The target was a bacterial HigB family toxin from a type II toxin-antitoxin system.

Target sequence: MHIVKQKTLTDFWTVHRRSEKPLKRWYKIVAESNYANFNDLRKTFPSADLVDGTWVVFDIGGNKYRLATVIHFNKGRVYIRAVMTHDEYDSADWKTWVGGQHHG

Starting minibinder: QVYTPDEIEEIQYGGYNLFEETPESIRLRKAADKFLDYLEKGASAKILIKILRKQKKIYGNNARNFFFILYRVVNAKKGVSQELKDTAKELMQ

Predicted structure:
């Protein structure tokens, strides 16, 4: 898969240092893979969730972080939308964060 | 885990090189570490605001995502002053 907006990862782990290794591991796995659809992706990431039919959300570093993406399986592209803590995922309006930036 | 020379090259050029630290990224990481250490130790809002304003003066709009992520940390933390939250929100703009 071709991953877009990877700077969102580096910006996040600059502040959340313990997220760096698990985010790099996620990046390597996805960058080296081709997924035909969401069900195929869940074979590699069983805890991945499809939110509102739009976002594919990954569990990163066990239960510590969430990575929100939009995936175009037919084009082989993964767009990184936001990275956050578990608590932010539960309480923040992360769906409004475009390219890891605040719009609301 | 130990990587062979070929694996190190693949990591560096096949995707991981996009994550190689620059002098500027190292400075931002140290700035984050300093601010977060003071925050966790319960430093006053006056001290924390001074640190944030100094960092914004140094990095400006080139680090908007950094200040957004710091604002999110400050905004989620219980017991911090509204003045600190308002300042962090201002500086992420």

All structures and changes in binding described here are computed predictions rather than measurements.

The first trial made the swap Y3F in a binder loop, and the design ranked about the same. Neither tyrosine nor phenylalanine had a lasting contact with the target, so the hydroxyl appeared to matter little, although the pose shifted. The starting design remained the parent, the best design so far and the basis for the next swap.

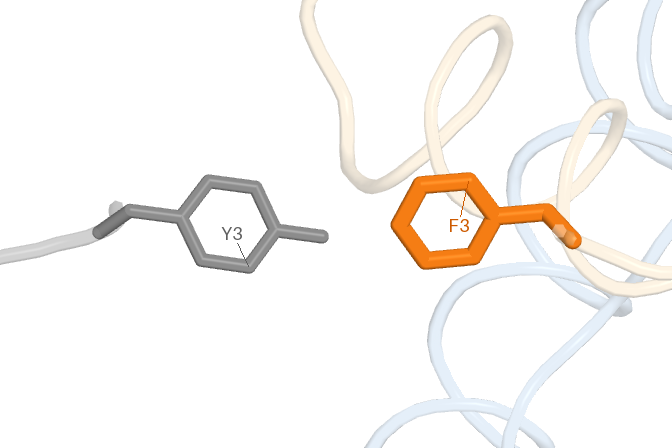
Y3F, with the old binder laid onto the new pose and no target residue near enough to draw; in close-ups the old side chain is gray, the new one orange and target residues blue. In every panel, a dashed line is a polar contact in that particular model; a bond that most other predictions lack is treated as absent in the text.

With R72K, in the binder's fourth helix, predicted affinity fell sharply. The arginine had lain against target E88 and W97, formed a salt bridge with E88 and hydrogen-bonded to the backbone of V83. Lysine kept all but that hydrogen bond, while the pose moved and binder Y16 left target K28. Charge alone was evidently insufficient, and the site probably needed the reach and extra donors of the guanidinium group.

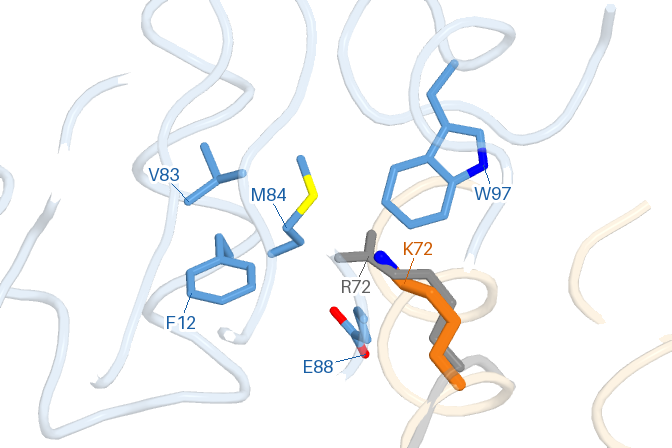
R72K among target F12, V83, M84, E88 and W97.

R29D, in the second helix, ranked far worse. The arginine had rested against target R17 despite their like charges, so an acid might have seemed a better partner. Yet the variant could not be placed on the target with confidence. Perhaps the long side chain offered a contact surface that a short aspartate could not.

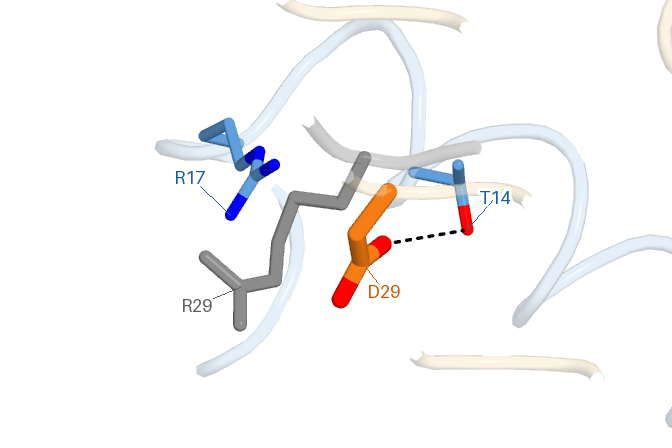
R29D beside target T14 and R17.

The predicted effect of F66L, in the fourth helix, was negative. Phenylalanine had covered target T14 and V15, whereas leucine reached only T14. The binder shifted, and its F68 lost contact with target G100 and Q101. A smaller hydrophobic group seemed unable to span the patch as the ring had.

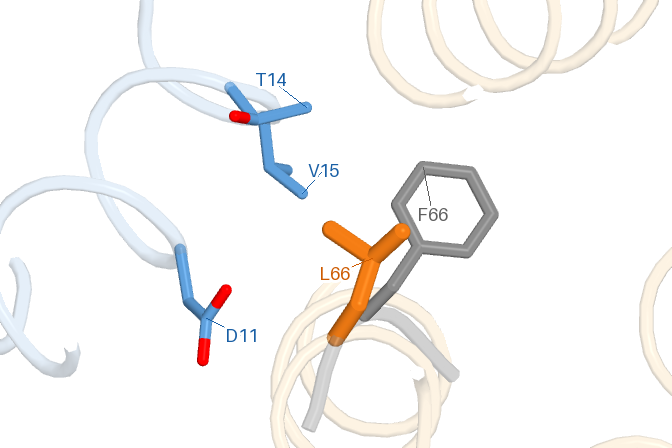
F66L with target D11, T14 and V15.

The next trial paired L36D with F68V and ranked much lower. Binder L36, in the second helix, had touched target V15, and F68, in the fourth, had lain against W97 and the stretch from G100 to H102. No reliable pose emerged for the variant. Putting a charge beside a valine and removing a large ring could each have been costly, and the trial did not separate them.

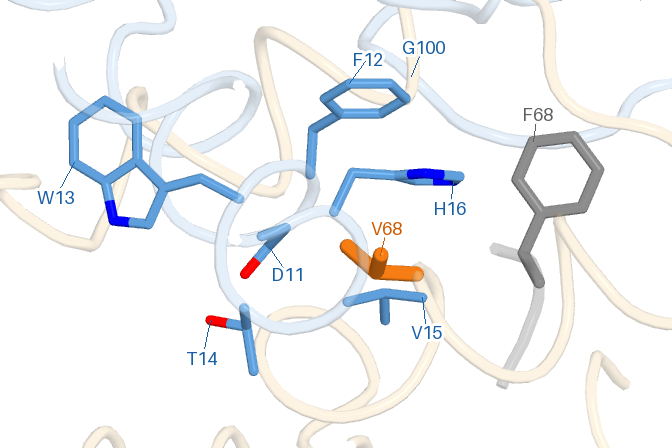
F68V, with the variant laid onto the earlier design's pose, near target D11 through H16 and G100.

R29V lowered predicted affinity. Valine still touched target R17 and added T14, but the pose changed, breaking the salt bridge from binder D33 to R17 and the contact of binder Y16 with target K28. Removing the like-charge pairing had again brought no benefit, which suggested that the arginine helped seat this helix.

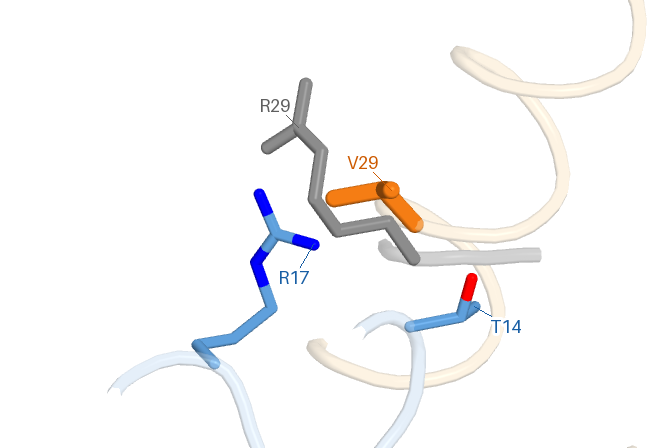
R29V next to target T14 and R17.

For F68Y with V73I, both in the fourth helix, the predicted effect was strongly negative. F68 had lain against target W97 and the residues just beyond it, while V73 had only grazed target V15 and H16. Each swap added a little bulk, so crowding was conceivable, but the variant's placement was too uncertain to show a cause.

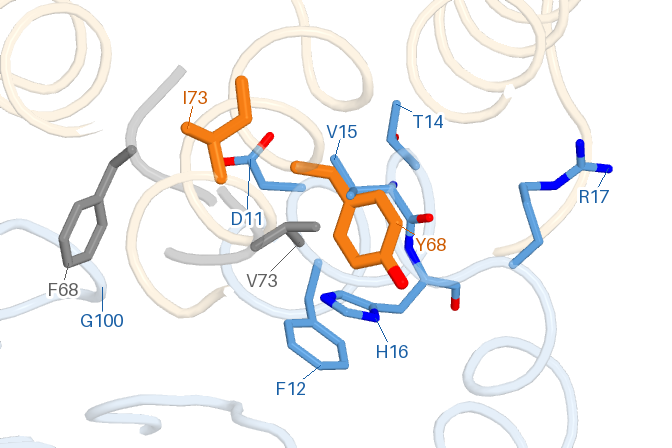
F68Y and V73I, with the variant laid onto the earlier design's pose, near target D11, F12, V15, H16 and G100.

N65V, in the same helix, ranked worse. Asparagine had hydrogen-bonded to target D11 and touched Q101 as well. In a shifted pose, valine only leaned on D11. An exposed carboxylate is generally better served by a donor than by methyl groups, which may explain the loss.

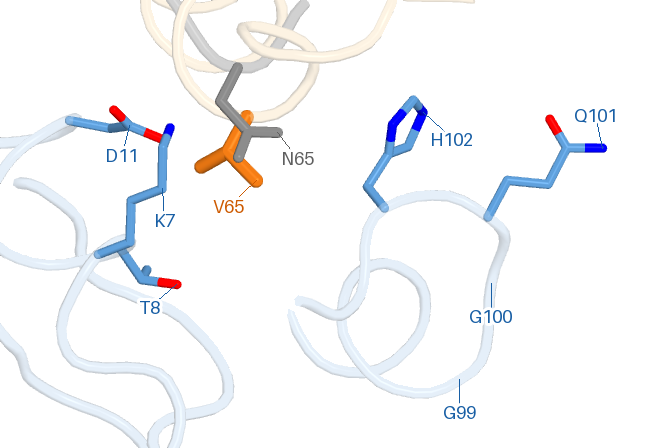
N65V with target K7, T8, D11 and G99 through H102.

Predicted affinity rose when G14E, in the first helix, was combined with A31L, in the second. Neither position held a steady target contact before or after, but the pose changed. Binder Y16 moved from target K28 to Q6 and hydrogen-bonded to T10, binder L18 met target W13, and binder F19 gave up Q6 and T10. The swaps may have acted through the binder's own shape, since glutamate favors a helix more than glycine does and leucine adds hydrophobic bulk. Neither could be credited alone, and both were carried into the new parent.

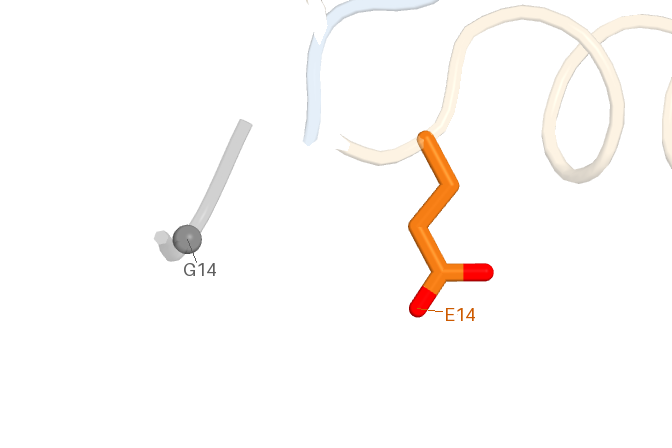
G14E, with the old binder laid onto the new pose and no target residue close enough to draw.

D86E, in the fifth helix, ranked lower than this parent. Neither acid made a persistent contact with the target. Elsewhere, binder Y59 lost its hydrogen bond to target D11, binder N62 lost its backbone hydrogen bond to K7, and binder F66 came away from D11. The contacts did not reveal how an extra methylene away from the interface could do this.

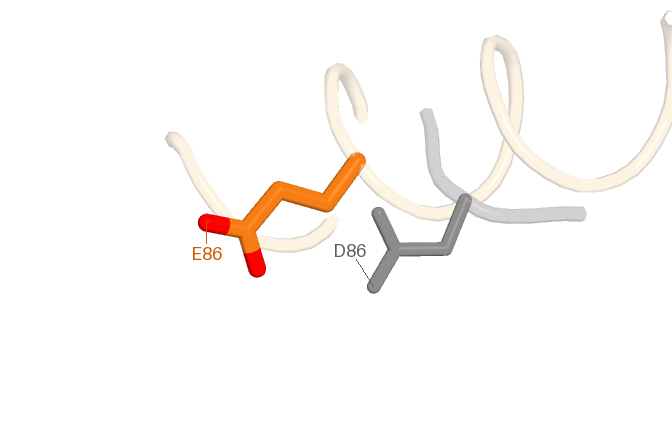
D86E, with no target residue within drawing range.

F66S brought a large fall in predicted affinity. In this parent the ring covered target D11, T14 and V15, whereas serine scarcely brushed D11 and V15. The binder settled differently, with F19 gaining target W13, D33 gaining R17 and N65 gaining Q101, but the contacts recently made by Y16 and L18 disappeared. Like the leucine result, this pointed to a need for a broad hydrophobic side chain at position 66.

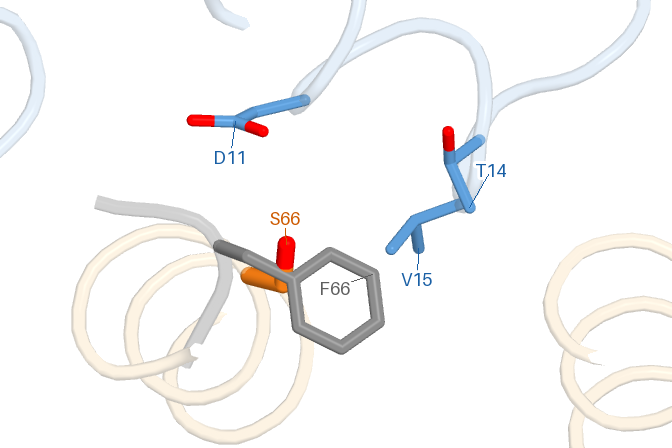
F66S facing target D11, T14 and V15.

Swapping I69K and M92Y together ranked far lower. Binder I69, in the fourth helix, had nestled against target D11, F12 and V15, while M92, in the fifth, had no regular target partner. The variant had no trustworthy pose. Lysine was the likelier cause, because it put a charge against F12 and V15 even with D11 nearby, but it was not tested alone.

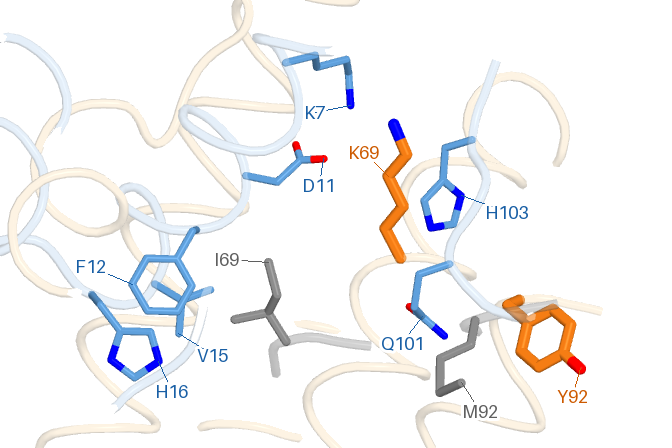
I69K and M92Y, with the variant laid onto the earlier design's pose, near target K7, D11, F12, V15 and H16.

With L18P, in the loop between the first two helices, predicted affinity was higher. Leucine had touched target Q6, L9, W13 and Y27, and proline kept only Q6. As the pose adjusted, however, binder F19 took up W13 and binder Y59 settled against target D11. Proline may have stiffened the loop and left room for the neighboring phenylalanine to lie on the tryptophan. This design became the parent.

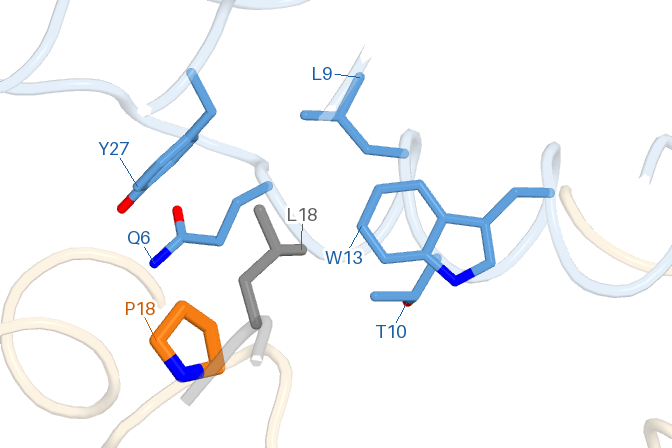
L18P with target Q6, L9, T10, W13 and Y27.

F66L, tried again on the new parent, ranked far worse. The phenylalanine had still been spanning target D11, T14 and V15, and with leucine the complex could no longer be modelled confidently. The preference for the ring had thus survived the changes elsewhere in the binder.

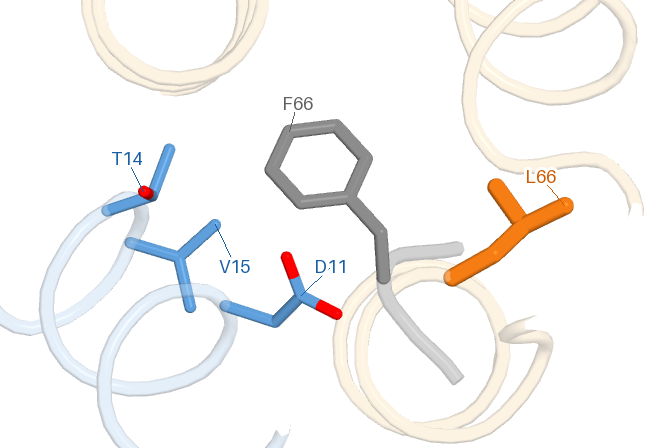
F66L beside target D11, T14 and V15.

Predicted affinity dropped steeply with E9Y and L36Y. Binder E9, in the first helix, had rested against target K5, and L36 against target V15. The variant's pose was uncertain, so any explanation was tentative. One swap removed an acid from beside a lysine, and the other put a larger, partly polar ring into the hydrophobic group around V15.

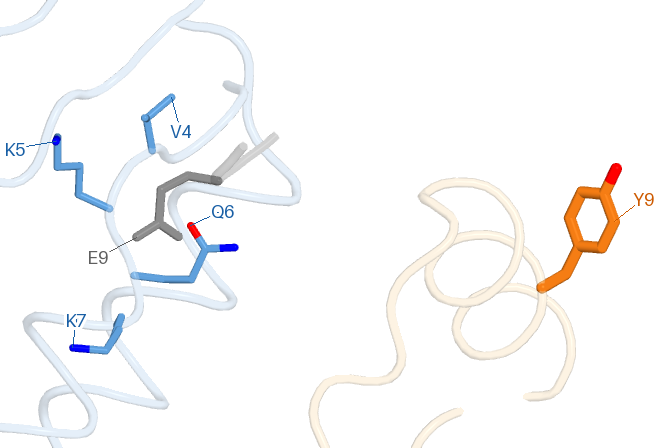
E9Y, with the variant laid onto the earlier design's pose, near target V4, K5, Q6 and K7.

D6Y together with R72V also ranked much worse. In the first helix, aspartate had touched target Y79, and tyrosine found no stable partner. Valine at 72 still met target E88 and W97 but could form neither the salt bridge nor the hydrogen bond to the V83 backbone. Binder Y59 also stopped lying against target D11. The result fitted the earlier lysine swap, which had lost the same hydrogen bond, though D6Y may have contributed.

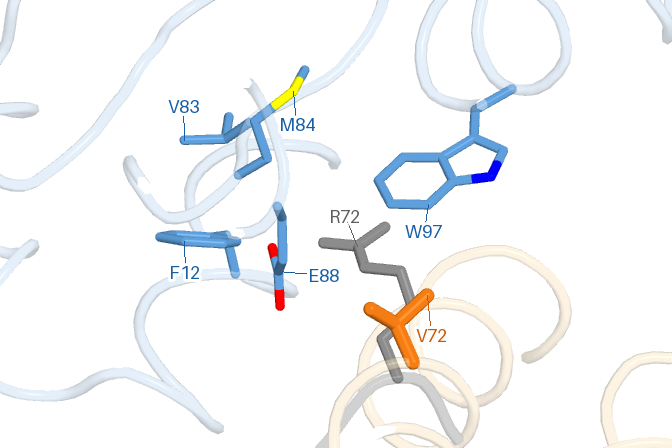
R72V among target F12, V83, M84, E88 and W97.

The combination of Y13V and F68L had a strongly negative predicted effect. Position 13, in the first helix, moved from target Q6 to K21, K24 and R25, and position 68 traded W97 for Q101. In the altered pose, binder Y3 and I8 reached target I29 and binder P5 reached P46, while binder P18 lost Q6 and Y59 lost K7. Either aromatic ring, or both, may have been holding the parent's orientation, and the new contacts did not make up for losing it.

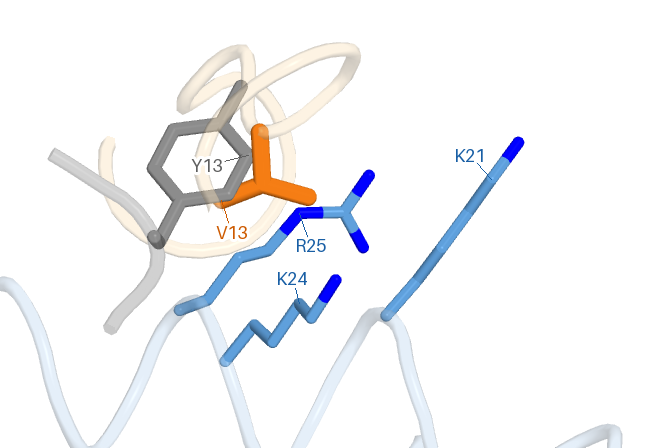
Y13V, with the old binder laid onto the new pose, near target K21, K24 and R25.

Predicted affinity was lower for E10I with R29Q. Binder E10, in the first helix, had formed a salt bridge with target R77, and isoleucine made no steady contact. R29 in this parent both lay against target R17 and paired with E20, whereas glutamine touched only T14. The pose shifted, bringing binder F19 to target Q6 and F68 to H102 but pulling Y59 off K7 and D11. The lost salt bridges offered a plausible explanation, with the share of each swap unknown.

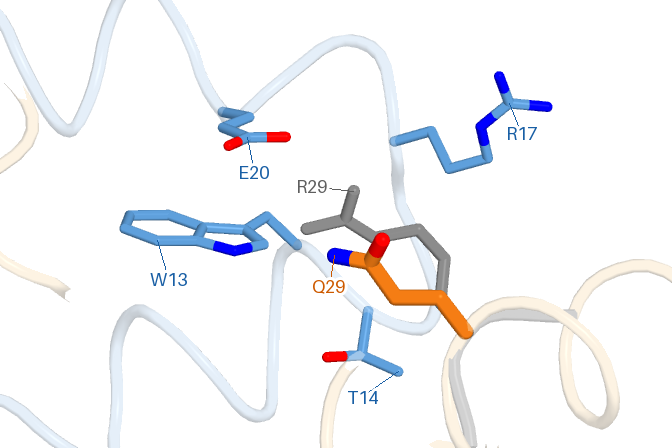
R29Q with target W13, T14, R17 and E20.

The best design overall carried G14E, L18P and A31L. It ranked far better than the start, and its interface was predicted with confidence.

Final sequence: QVYTPDEIEEIQYEGYNPFEETPESIRLRKLADKFLDYLEKGASAKILIKILRKQKKIYGNNARNFFFILYRVVNAKKGVSQELKDTAKELMQ

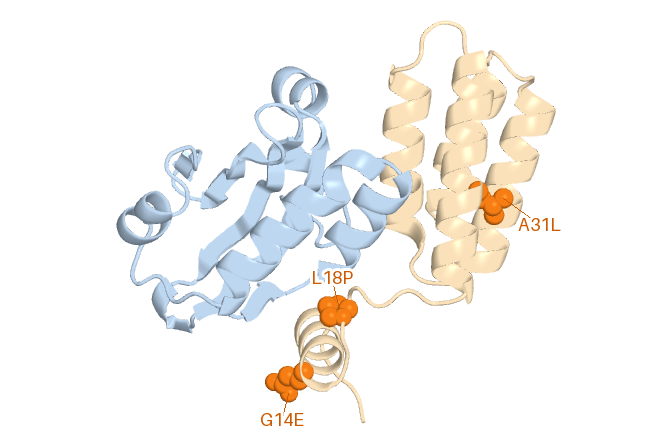
The whole final complex, with the target pale blue, the binder pale orange and the side chains that differ from the start as orange spheres.

The predictions favored a binder that covered the target helix bearing D11, F12, T14 and V15 with hydrophobic side chains. Binder F66 and I69 carried this patch, supported by A32, L36 and L70, and position 66 preferred phenylalanine to leucine or serine. Position 72 favored arginine, which could pair with target E88, lie against W97 and bond to the V83 backbone at once. Position 29 also favored arginine, despite its closeness to target R17, and in the final design it reached E20. Binder F68 on W97 and Y13 on Q6 looked worth keeping, though they were changed only alongside other swaps.

Around this core, the favored design placed F19 on target W13, K24 and Y27, and acids at 10 and 33 opposite target R77 and R17. Binder Y59 hydrogen-bonded to target K7 and D11, and the N62 backbone to K7, while position 65 had preferred asparagine to valine in the starting design. The predictions argued against shrinking the interface aromatics, replacing either arginine or bringing charge into the V15 patch. The gains came from proline in the loop before F19 and from a pair of swaps outside the contact surface, apparently by improving how the existing side chains met the target.